Q: The target is a glycosyltransferase from Hafnia: MKIIIINVRDIREENMEKHHSHLTITAAVIVKNEERCIARCIDSLSPVFDEIIVIDTGSQDATLAILGEPQYCQAVTLFQMTWDDDFSKPRNLAIDKAQGHYIFFIDAESIYQ

The starting minibinder is: QKNKRYYIIIEAEKVDKEYPAKLEKLEENVFEYKVGNYVFKIYIFSTKEEALEAMEELKKKLEKMINVEELKEIAEYVIKAIEAVEKILKSQ

Co-folded model of the target and the binder:
């Protein structure tokens, strides 16, 4: 199991007043062909995380169909891209899109197990 | 990635070997903490004061993660790693 936790902030938002600022956390899940795990992964993350980002890198199984179901479509923000053997590209996309103060990169299979 | 400022990065990996708890400073801003079946690397890109504040806030969120069975083990170990690094930072 491998997890990466990143505390990062958008520089443009650092000058905004945050009198009601609360620490928020984003789960970022990079997936390809995880139809066995993705539903349970999202279900485990939903009670804890303020935002769930899923980046699909070319699933051909039922992964995208599961993510399209109403309960998951409303619970996650889905991005799709083509896998090219470079994990930094989907990771950087998640960092760019995440709105949380902390980004947890979580492997869907690791949570299932 | 543009327009982002990094404060801390924590990498956690579950491994087959079991380690006694040991914190090692690899570089001025990089720590390695081995405990149980986990190896952590903690990178600090902010000031010490900013990192300590972020770590305390992160611990509060991790304490809520303990209530989710699938996340409990990793959350408990990340908390231990944070506390080990906090002790070193506060002693400086």

All structures and binding changes here are computed predictions, not laboratory measurements.

The first trial is A12→S/M55→Q/L71→I. Binder A12 pairs backbones with target I3, M55 grazes Y102, and loop residue L71 rests on I111. What happens?

A: The calculation disfavors it. The binder shifts, bringing Q55 against target I6 and R91, and I71 against L45, V48 and I111. Lost backbone bonds to target R9 and I11 may outweigh these gains.

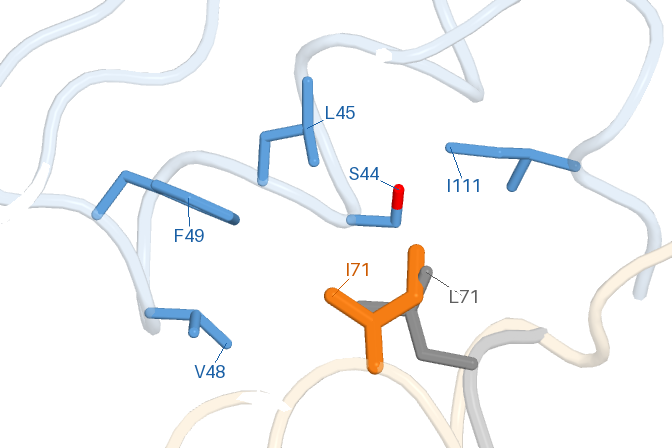
L71→I near target L45, V48 and I111, with the old side chain gray, the new orange and target residues blue. Here and below, any dashes link polar atoms that lie close in one sampled model; the text goes by what most predictions agree on, which may be fewer bonds.

Q: What about R5→K/A12→V/V68→I? Binder strand residues R5 and A12 pair with target R9 and I3, while V68 touches S44 and V48.

A: Predicted binding is weaker. Both pairings survive, but the binder shifts and I68 keeps only target V48. No single cause stands out.

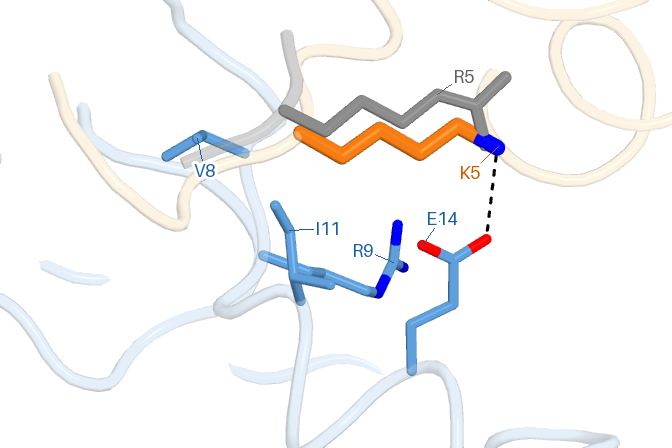
R5→K near target R9 and E14.

Q: And I10→A/M55→I/V68→I/E70→L? Binder I10 pairs with target I5, M55 grazes Y102, and V68 and E70 share S44.

A: The predicted effect is negative. I55 reaches target I4, I6 and R91, I68 bonds to Y112, and L70 meets M1. The shifted binder again loses pairing with target R9 and I11, a plausible cost.

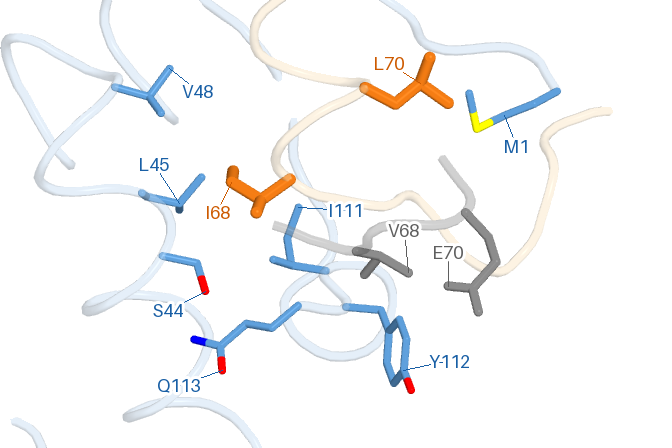
V68→I/E70→L near target M1, V48 and Y112, with the old binder overlaid on the new pose.

Q: In K14→F/A54→L/L58→R, binder K14 starts on target M1, while helix residues A54 and L58 contact Y102, with L58 also on I5 and F104. How does that fare?

A: It is predicted to be roughly harmless, and the starting design remains the parent. None of the new residues holds a steady contact, but the binder shifts and its K48 finds target N92 and I95, perhaps compensating.

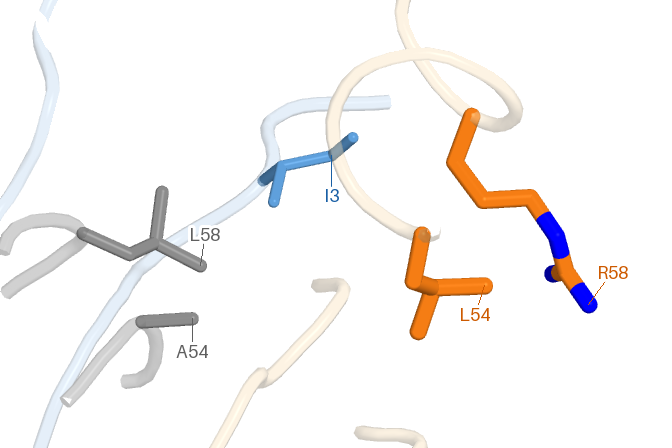
L58→R/A54→L with target I3, the old binder overlaid on the new pose.

Q: What of E13→A/K14→R/M65→E? Binder E13 and K14 lie by target M1, and M65 nestles against V48, F49 and F104.

A: The modelled interaction gets weaker. The binder docks differently, with R14 off target M1 and E65 on Y112. A carboxylate probably suits methionine's greasy patch poorly, though that replacement is not isolated.

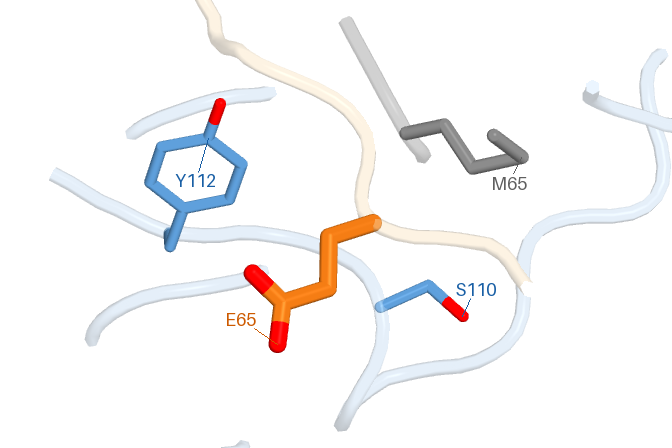
M65→E near target S110 and Y112, with the old binder overlaid on the new pose.

Q: And I10→S/E13→D/K14→D? These binder strand residues pair with target I5, brush K2 and pair with M1, respectively.

A: It is strongly disfavored, and no reliable binding arrangement emerges. Serine and aspartate are poorer strand formers, so together they may undermine the pairing edge.

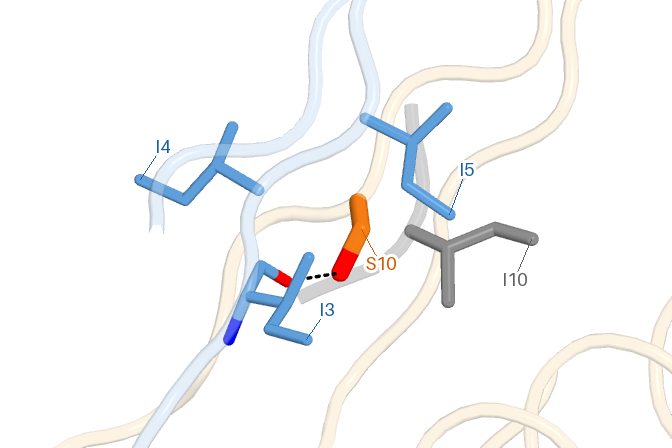
I10→S beside target I3, I4 and I5.

Q: How about I8→M/A54→I? Both binder residues make backbone hydrogen bonds, to target N7 and Y102 respectively.

A: Predicted binding is stronger, and this becomes the parent. Both bonds persist, and I54 now presses against target N7 and Y102. It may fill space that alanine leaves empty, although M8 could also contribute.

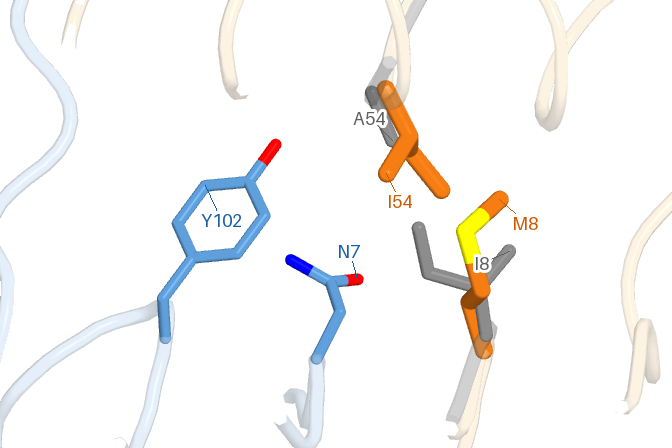
I8→M/A54→I beside target N7 and Y102.

Q: What does M8→I/E13→W do? Binder M8 pairs with target N7, and E13 only skims M1 and K2.

A: It is predicted to be harmful. I8 keeps the pairing and W13 leans on target K2, while binder E70 loses Y112. These contacts offer little explanation.

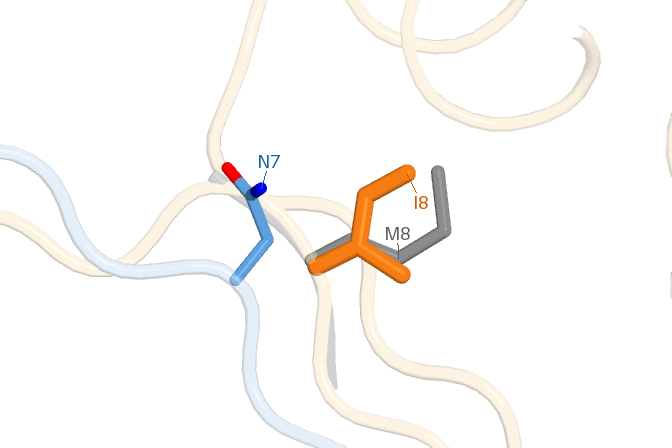
M8→I beside target N7.

Q: And I9→V/E57→K/K61→D? Binder I9 touches target I6, E57 touches L23, and K61 lies across L23 and I25, bonding to L23's backbone.

A: The calculation disfavors it. V9 and K57 keep their partners, but D61 retains only target I25. Aspartate lacks lysine's reach and hydrogen bond donor, though the two charge reversals may matter more.

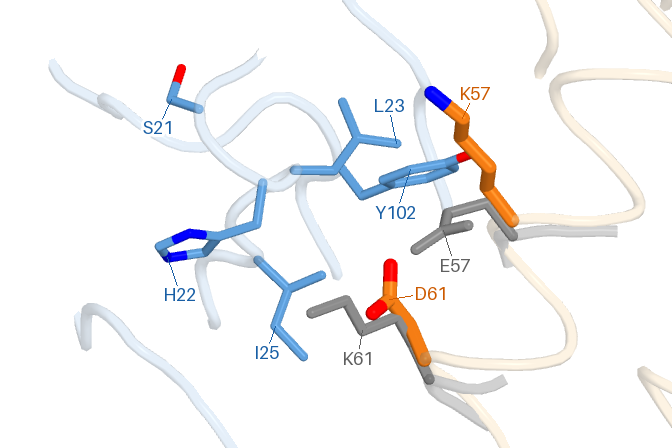
K61→D/E57→K near target L23 and I25.

Q: What about K2→Y/K4→R/M8→Y/E57→Q? Binder K2 has no stable partner, K4 bonds to target A98's backbone, M8 pairs with N7, and E57 touches L23.

A: Predicted binding weakens. Those contacts remain, and R4 and Y8 add packing on target V8 and N7. However, binder N3 loses its backbone bond to target I11, possibly loosening that end.

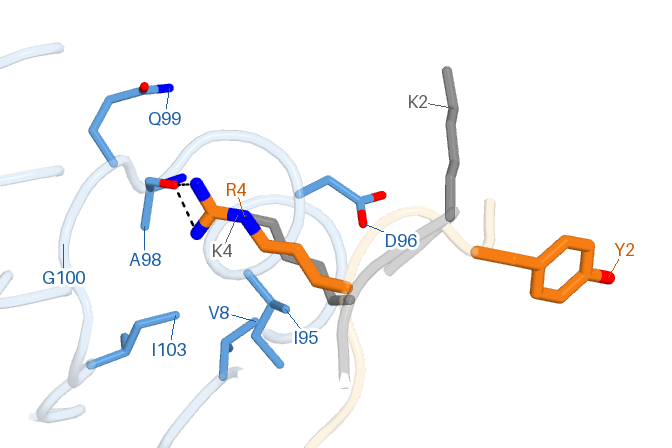
K4→R/K2→Y near target V8, I95 and A98.

Q: And I9→V/E13→A/E70→D? In the parent, these sit on target I6, near M1 and K2, and on Y112, respectively.

A: The modelled interaction gets much weaker, although D70 forms a salt bridge with target R40, bonds to S44 and touches I111. V9 now hardly reaches target I6, which may contribute without explaining so large a drop.

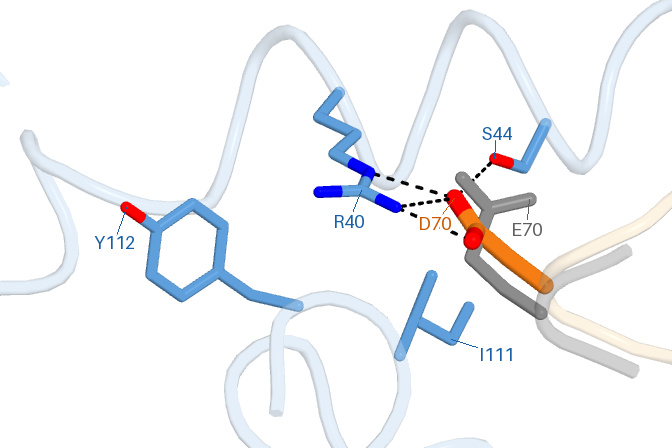
E70→D near target R40, S44 and Y112.

Q: What follows from N3→G/Y7→N/L71→F? Binder N3 pairs with target I11, Y7 lies on N7 and R9, and L71 now touches L45.

A: The calculation favors it, making it the parent. Backbone pairing holds, and binder N7 adds a hydrogen bond to target N7. F71 spreads across target L45, V48, F49, I106 and I111. Its ring plausibly fills this hydrophobic hollow, though the replacements share the credit.

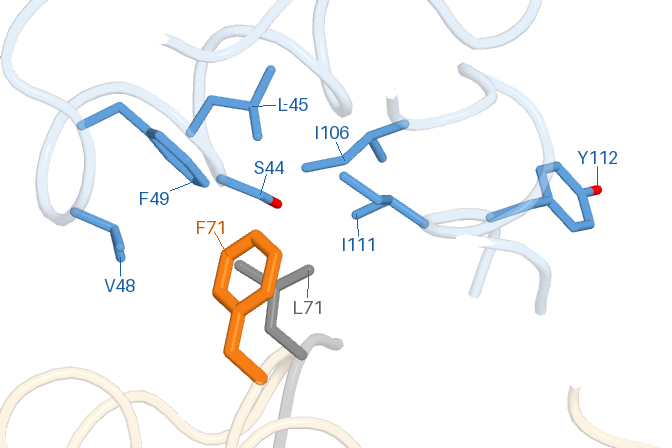
L71→F among target L45, V48, F49, I106 and I111.

Q: How about G3→S/K4→S/I10→M/L58→A? Binder G3 and I10 pair with target I11 and I5, K4 bonds to the I95 and A98 backbones, and L58 covers I5, Y102 and F104.

A: The predicted effect is strongly negative, with no dependable placement of the binder. Losing lysine's reach and leucine's bulk together may remove too much support.

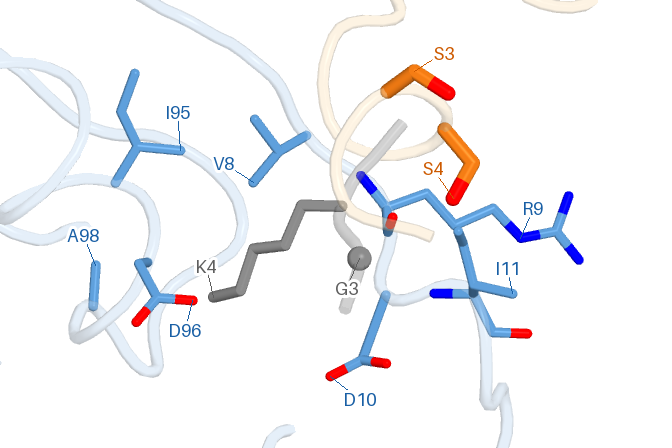
K4→S/G3→S near target I11, I95 and A98, with the variant overlaid on the earlier pose.

Q: And Y6→I/I9→V/E57→N/V68→S? Binder Y6 contacts target I6, V8, N92 and I95, I9 touches I6, E57 bonds to Y102, and V68 touches V48.

A: This is predicted to be helpful and becomes the parent. Binder I6 and V9 both rest on target I6, N57 meets L23, and S68 just brushes V48. Elsewhere, binder R5 gains a salt bridge with target E14, and L58 a backbone bond to Y102. These may outweigh the lost packing.

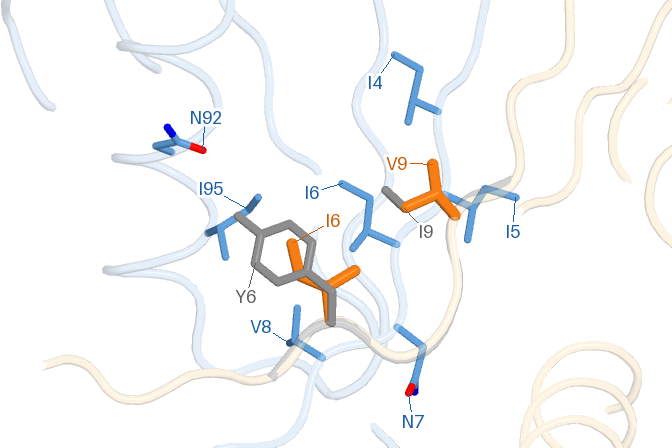
Y6→I/I9→V near target I6, V8 and I95.

Q: What of E11→S/N57→S/L58→M/I74→L? Binder E11 touches target I4, N57 touches L23, L58 covers I5, Y102 and F104, and I74 meets M1 and I3.

A: Predicted binding is far weaker. S57 bonds to target Y102, but S11 loses I4, M58 loses F104, and L74 loses M1. Thinner packing at several sites probably adds up.

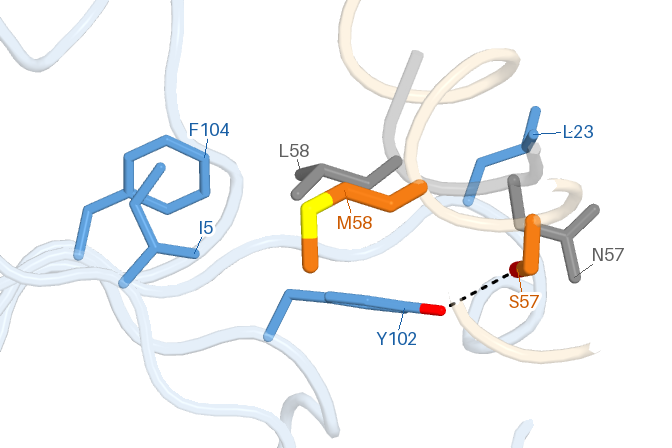
L58→M/N57→S near target L23, Y102 and F104.

Q: And I10→V/K61→N? Binder I10 pairs with target I5, while K61 bonds to L23 and touches I25.

A: The modelled interaction is about unchanged, so the parent stays. V10 keeps the pairing, as suits another branched strand former. N61 holds only target I25, suggesting the L23 bond is dispensable here.

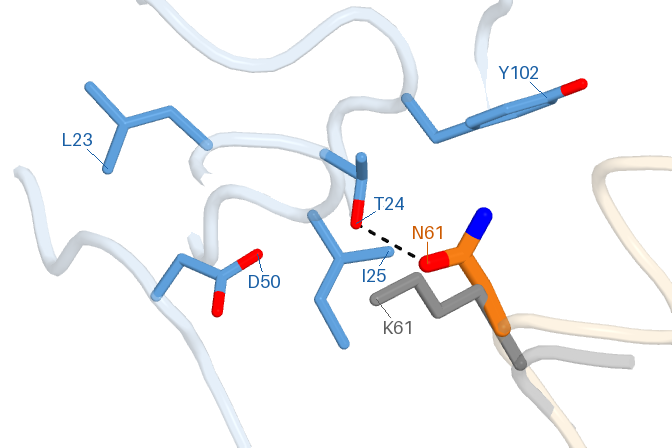
K61→N near target L23 and I25.

Q: Which design comes out best?

A: The one combining I8→M/A54→I, N3→G/Y7→N/L71→F and Y6→I/I9→V/E57→N/V68→S. Its interface is confidently modelled, and its predicted binding is far stronger than the starting design's.

Its sequence is: QKGKRINMVIEAEKVDKEYPAKLEKLEENVFEYKVGNYVFKIYIFSTKEEALEIMENLKKKLEKMINSEEFKEIAEYVIKAIEAVEKILKSQ

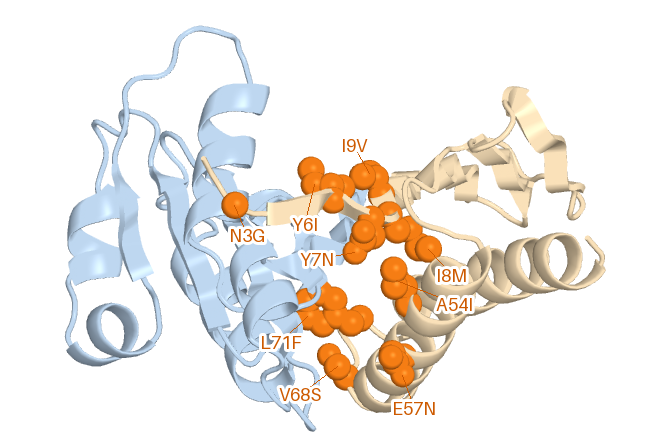
The final complex, with the target pale blue, the binder pale orange and changed side chains as orange spheres.

Q: What does this target want from a binder?

A: The predictions favor an edge whose backbone, at binder positions 3, 5, 7, 8, 10, 12 and 14, pairs along target M1 to I11. Branched hydrophobic residues suit binder 6, 9 and 10. Long basic ones suit 4 and 5, reaching target A98's backbone and E14, and asparagine at 7 bonds to target N7.

They also favor hydrophobic bulk alongside: binder I54 and L58 on target Y102, L62 and M65 on F104, I74 and V78 on I3 and I5, and aromatic F71 around L45, F49 and I106.

They disfavor combinations that put poor strand formers in the pairing edge, place acids at binder 61 or 65, or thin several packing contacts at once. Because replacements always come in groups, each single-position preference remains an inference.